Biochemist: The target is archaeal 30S ribosomal protein S17e: MRQLSMGKIKSKLVKRTANTLIKKGIEFSETFEKNKNILENTMPSRKLRNQIAGFLSRIKKQERINQPKILKDKE

The starting design is an 86-residue minibinder: DEEEEEIEELEEELEEFLQHMQQKSPKIAEMFERLARAIMQGDEEKAEQLFEMLMEAIEYRDEEIRIMIIIILEIIMFLAEEKESQ

Predicted complex (target, then binder):
């Protein structure tokens, strides 16, 4: 994956946006393709859309990894 | 420099986003246009009022529109912050 195309400024925007979407209760998946589909009709920019979907996938995977100690069946 | 290019690209993307919102909800697109104008004019009171109206709209809309509002707001706020720090 090429990472040279995203500089410091856009990286901050992508992270902030992804976190706000989750905070507002929009449900995302660990699966990049599912998150792309959720965002598909919301954004004309494929590049920014894919970057947000990718970061959301990373967040959801980290949540699963950090969750294990008590209960899994809740979701 | 590289940061200026990123800002210019983001401004172009914002314009495309607003055109896309115009197709989905002209009323919300108009609110965003007024918000951007208030920010450019330094009218903090009007900008705050419009921001709050848009934040409330998130609660009442289809998920697609909610996502669009959130993303456009983030871009607008981010651009305002970057220009202010210059």
């Amino acid at each position: 994956m090429r990472q040279l195309s995203m500089g410091k400024i856009k990286s901050k925007l992508v992270k902030r946006t992804a976190n706000t979407l989750i905070k507002k209760g929009i449900e995302f998946s660990e699966t990049f393709e599912k998150n792309k589909n959720i965002l598909e009709n919301t954004m004309p920019s494929r590049k920014l859309r894919n970057q947000i979907a990718g970061f959301l996938s990373r967040i959801k995977k980290q949540e699963r990894i950090n969750q294990p100690k008590i209960l899994k069946d809740k979701e | 420099d590289e940061e200026e290019e990123e800002i210019e690209e983001l401004e172009e993307e914002l314009e495309e986003f607003l055109q896309h919102m115009q197709q989905k909800s002209p009323k919300i697109a108009e609110m965003f246009e007024r918000l951007a104008r208030a920010i450019m004019q330094g009218d903090e009171e009007k900008a705050e009022q419009l921001f709050e109206m848009l934040m409330e709209a998130i609660e009442y809309r289809d998920e697609e529109i909610r996502i669009m509002i959130i993303i456009i707001l983030e871009i607008i706020m981010f651009l305002a912050e970057e220009k202010e720090s210059q």

Where do they meet?

Structural biologist: The binder's fourth helix lies along the target's helical stretch from I9 to K24, while its first helix reaches target G7 and the loop from N41 to P44. Every structure and binding outcome here is predicted rather than measured.

Biochemist: Start with the binder mutations F17→L and E64→Q.

Structural biologist: F17, in helix 1, rests on target T42, M43 and P44; E64, in helix 4, meets N41. The mutant ranks about level, so the starting design stays the parent. Leucine keeps M43 and P44 while glutamine grazes N41 and T42, suggesting the ring is dispensable.

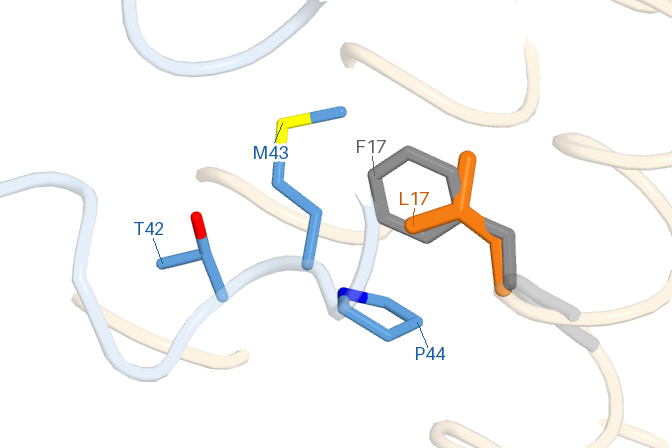
F17→L beside target T42, M43 and P44, with the old side chain gray, the new one orange and target residues blue. Only one of the repeated predictions is pictured each time, with dashes for its possible hydrogen bonds; the discussion ignores those that don't recur across predictions.

Biochemist: What about I67→Q?

Structural biologist: I67, in helix 4, nestles among target L21, I26, L39 and T42. The change is expected to hurt badly. No reliable binding arrangement emerges, probably because this largely hydrophobic patch offers an amide few partners.

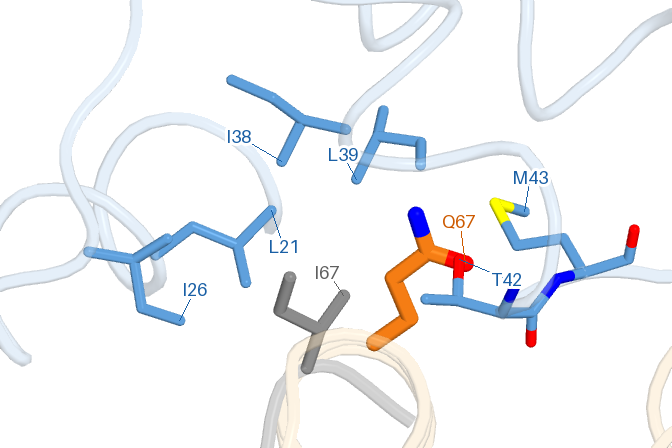
I67→Q overlaid on the parent's pose, near target L21, I26, L39 and T42.

Biochemist: And F78→L?

Structural biologist: F78, further along helix 4, lies against target I9, K12 and L13. Leucine comes out ahead in the prediction, giving a new parent. It keeps those partners, and binder I71 now reaches target L13, so the smaller side chain may let the helix settle better.

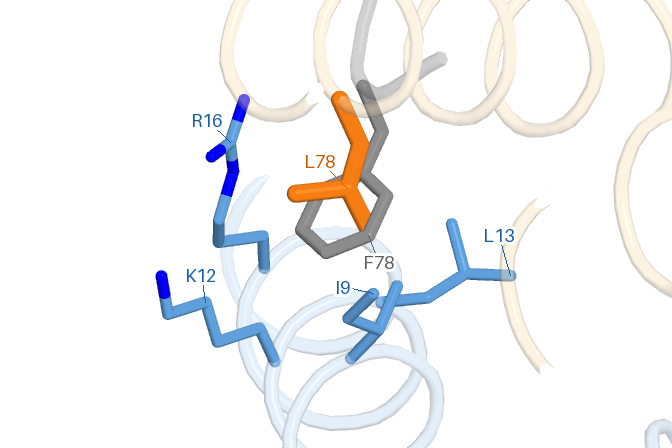
F78→L with target I9, K12, L13 and R16.

Biochemist: How about F17→N with M55→E?

Structural biologist: F17 now touches target M43, P44 and L48; M55, in helix 3, only brushes K24. The pair is computed to be favorable and is carried forward. Asparagine retains just P44, while glutamate forms a salt bridge with K24. That charge pairing could explain the gain, but neither mutation appears alone.

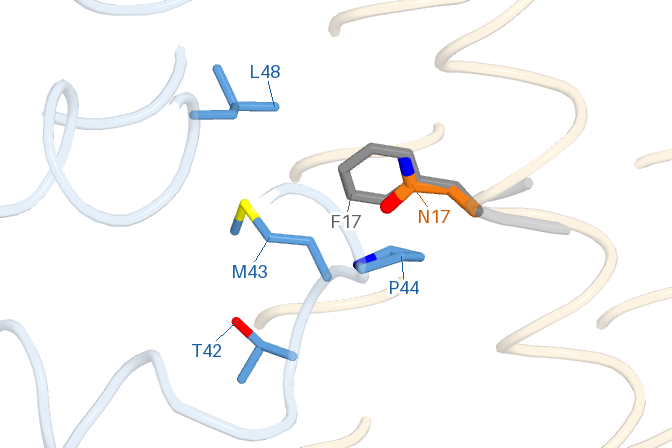
F17→N with target T42, M43, P44 and L48.

Biochemist: What do H20→F and S85→A do?

Structural biologist: H20, in helix 1, hydrogen-bonds to the target's N41 backbone and leans on T42 and P44; S85, ending helix 4, has no lasting partner. The ranking hardly moves, and the parent stays. Alanine is equally unengaged, while phenylalanine covers N41 through P44, perhaps trading the hydrogen bond for packing.

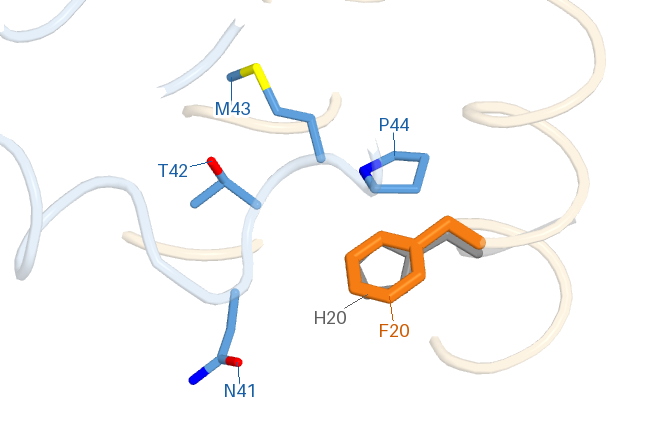
H20→F against target N41 through P44.

Biochemist: And H20→F with E5→R?

Structural biologist: H20 has those same loop contacts, and E5, in helix 1, makes no consistent target contact. This mutant ties with the parent, which remains. Phenylalanine covers the loop as before, and arginine finds no partner, so the charge reversal seems to matter little.

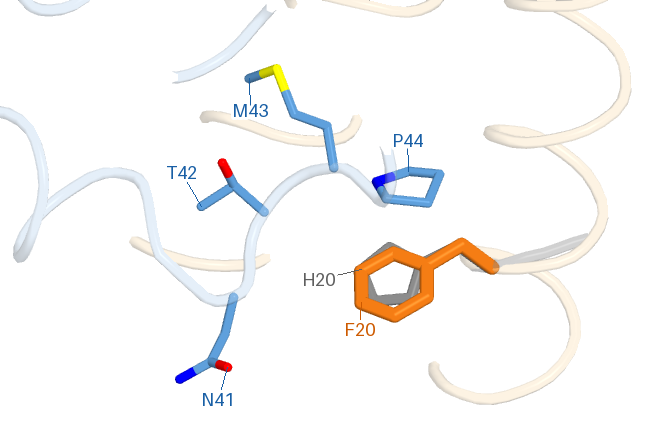
H20→F with target N41, T42, M43 and P44.

Biochemist: What happens with L10→H?

Structural biologist: L10, in helix 1, only skims target I9 and L13. The mutant ranks far lower. Histidine presses on I9, while binder E6 loses its backbone hydrogen bond to that residue and its packing on G7, and binder L78 loses I9 too. The rigid ring may disturb its neighbors' fit.

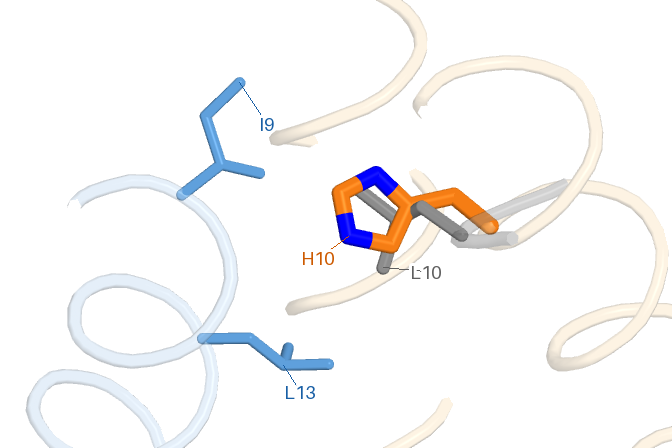
L10→H beside target I9 and L13.

Biochemist: Next, E5→D with E6→L?

Structural biologist: E5 has no steady partner, but E6 hydrogen-bonds to the target backbone at G7, K8 and I9 and rests against G7 and I9. The pair ranks worse. Aspartate stays unengaged; leucine touches target S5, M6 and I9 but has no carboxylate to accept hydrogen bonds, the likelier cause.

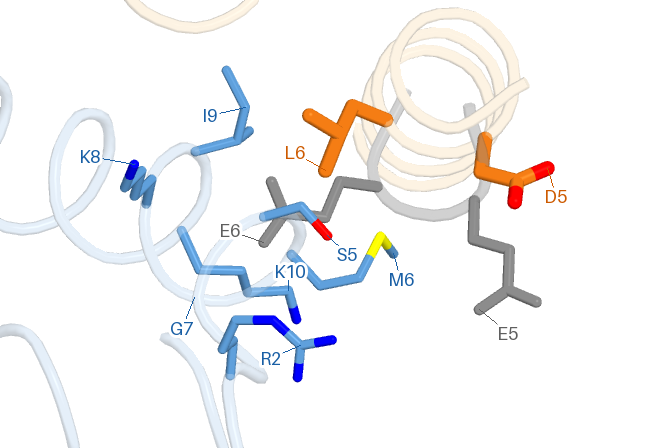
E6→L and E5→D near target R2 and S5 through K10.

Biochemist: And L10→I?

Structural biologist: Again the leucine only skims target I9 and L13. The swap is computed to be neutral and isn't kept. Isoleucine rests on I9, and its similar size and chemistry presumably make it an acceptable substitute.

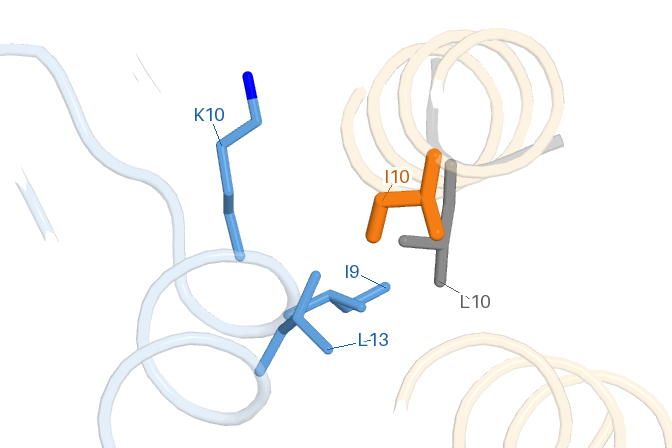
L10→I with target I9, K10 and L13.

Biochemist: How does I71→L fare?

Structural biologist: I71, midway along helix 4, fits among target L13, T17, M43 and L48. Leucine comes out far behind in the prediction. It keeps M43 and L48 but loses L13 and T17. Both side chains are hydrophobic and equal in size, so the branching position probably matters.

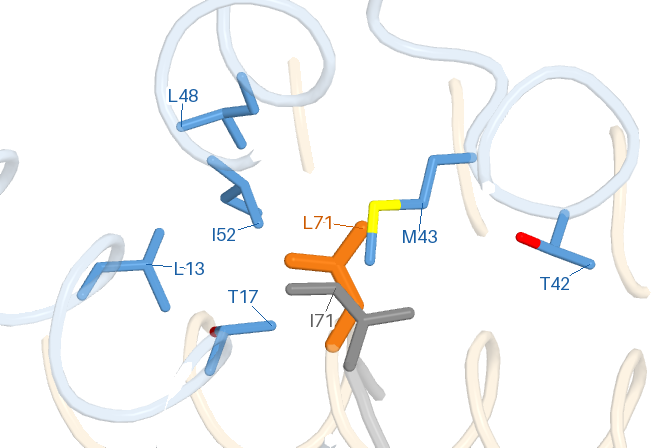
I71→L amid target L13, T17, T42, M43, L48 and I52.

Biochemist: What about E64→A?

Structural biologist: E64 lies against target N41. The mutant ranks much the same, leaving the parent in place. Alanine merely grazes T42, so the N41 contact apparently contributes little.

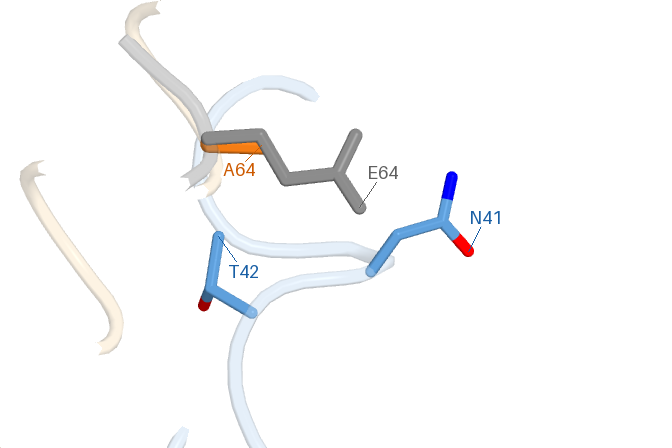
E64→A near target N41 and T42.

Biochemist: Now L10→I and H20→F together?

Structural biologist: L10 brushes target I9 and L13, and H20 holds the N41 backbone, T42 and P44. The prediction is essentially unchanged, as is the parent. Isoleucine meets I9 and phenylalanine spans N41 through P44, with no sign that they reinforce each other.

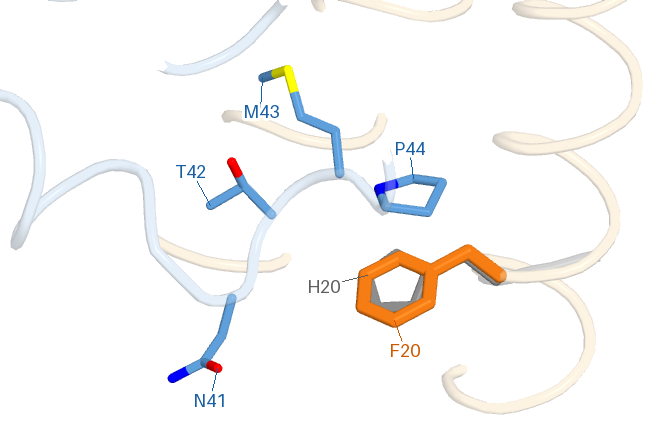
H20→F alongside target N41 through P44.

Biochemist: And E30→D with E64→A?

Structural biologist: E30, in helix 2, has no regular target contact, while E64 touches N41. This mutant ranks about even and isn't adopted. Aspartate finds no partner and alanine skims T42. Binder I71 loses target L13, T17 and L48, so the contacts don't explain the level result.

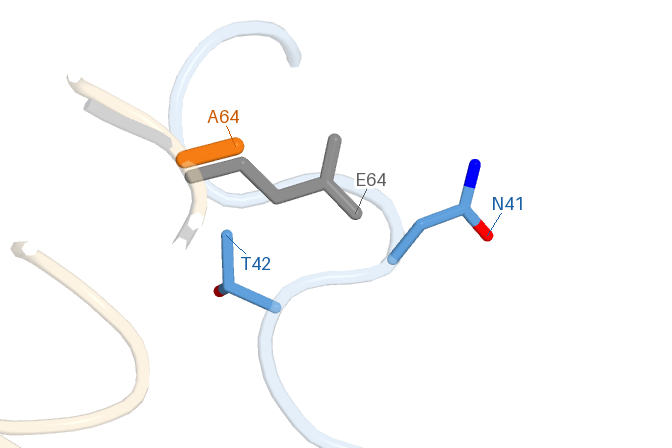
E64→A beside target N41 and T42.

Biochemist: What of E3→K with L78→F?

Structural biologist: E3, early in helix 1, grazes target I9; L78 sits on I9, K12 and L13. The combination is computed to be unfavorable. Lysine leans on I9, and phenylalanine keeps leucine's partners, but binder I71 loses target L13 and T17. That fits the earlier preference for leucine, though lysine may share the blame.

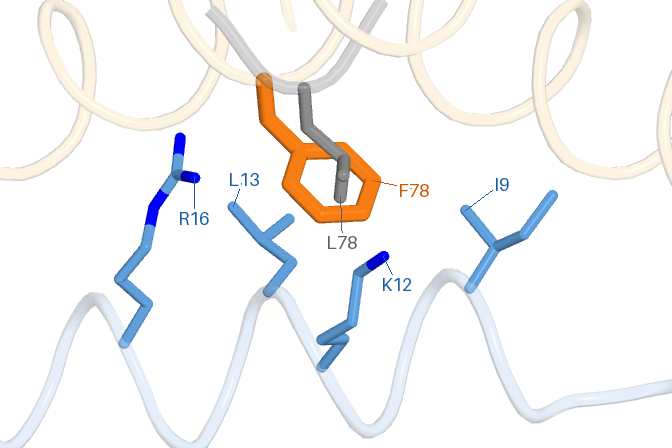
L78→F with target I9, K12, L13 and R16.

Biochemist: Then E6→Y with E74→Y?

Structural biologist: E6 binds the target backbone from G7 to I9; E74, in helix 4, lies against R16 and T17 and hydrogen-bonds to T20. The mutant ranks far worse. Its placement on the target is uncertain. Bulky rings may suit these polar spots poorly, but their effects can't be separated.

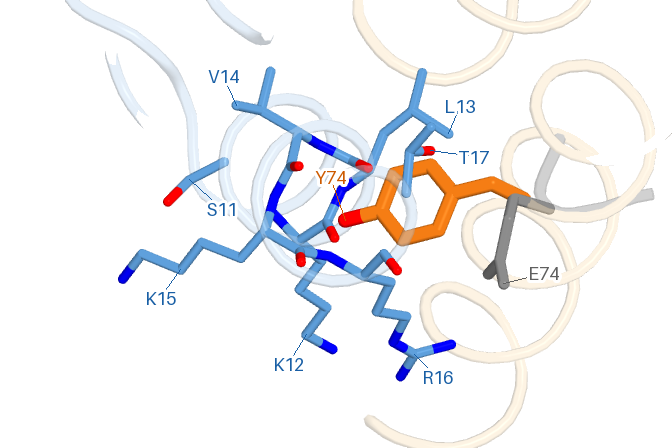
E74→Y overlaid on the parent's pose, near target S11 through T17.

Biochemist: How about L10→Q with I67→V?

Structural biologist: L10 skims target I9 and L13, while I67 contacts L21, I26, L39 and T42. The pair ranks alongside the parent, which stays. Glutamine brushes I9, K10 and L13, suggesting histidine's trouble was shape more than polarity. Valine keeps only L21 and T42, but remaining hydrophobic may suffice.

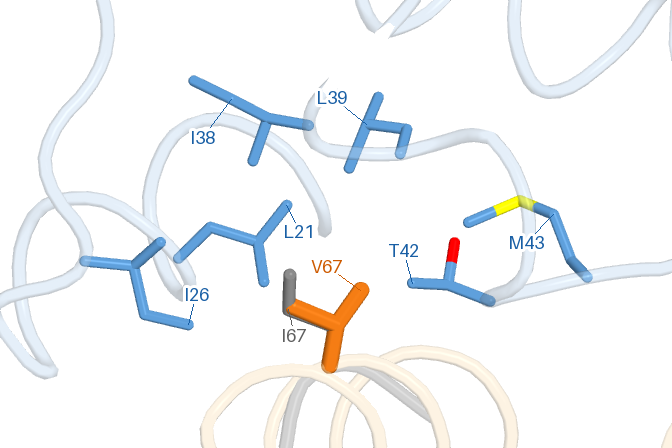
I67→V among target L21, I26, I38, L39, T42 and M43.

Biochemist: And E6→L with I75→L?

Structural biologist: E6 makes its backbone hydrogen bonds to target G7, K8 and I9; I75, in helix 4, touches L13. Together they are expected to hurt. L75 still meets L13, while L6 contacts target M6 and I9 without hydrogen bonding. Losing those bonds is the likely cost, though E6 never changes alone.

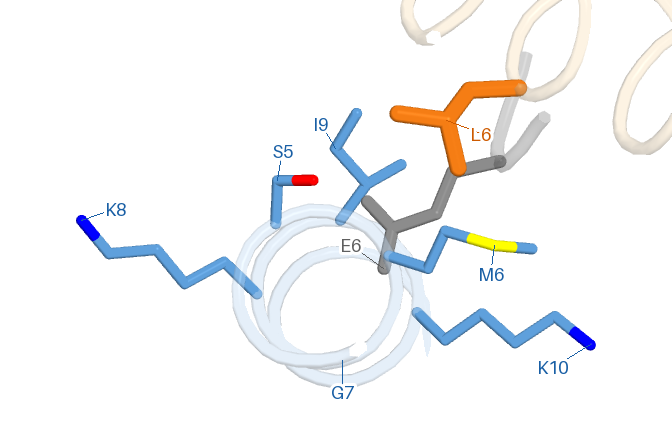
E6→L beside target S5 through K10.

Biochemist: Which design is best overall?

Structural biologist: The one carrying F78→L, F17→N and M55→E, which ranks far higher than the start and has a confidently predicted interface: DEEEEEIEELEEELEENLQHMQQKSPKIAEMFERLARAIMQGDEEKAEQLFEMLEEAIEYRDEEIRIMIIIILEIIMLLAEEKESQ

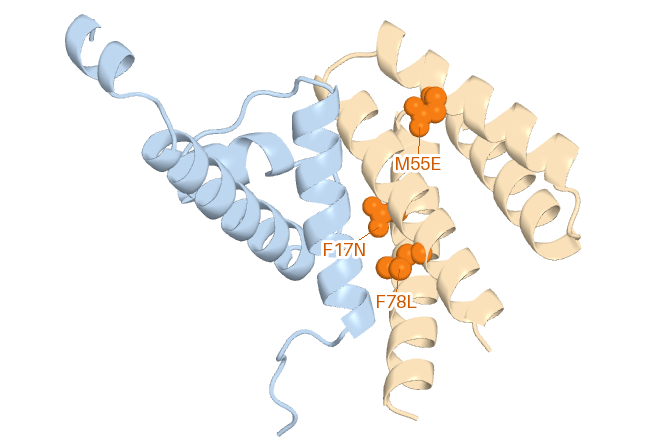
The final complex, target pale blue and binder pale orange, with side chains that differ from the start as orange spheres.

Biochemist: So what does this target want from a binder?

Structural biologist: The predictions favor a hydrophobic stripe along helix 4: isoleucine or perhaps valine at 67 against target L21 and T42, isoleucine at 71 bridging target L13 and M43, and leucine rather than phenylalanine at 78 over target I9 and L13.

Around it, they favor glutamates: binder E6 on the target's G7 to I9 backbone, E74 by T20, and E55, introduced together with N17, facing K24. Binder E81 and E82 also pair with target R16 and K12, though neither is varied. Binder position 20 accepts histidine or phenylalanine, and 64 tolerates alanine.

The predictions argue against glutamine at 67, leucine at 71 and histidine at 10, and, less conclusively, against replacing E6 or putting tyrosine at 74.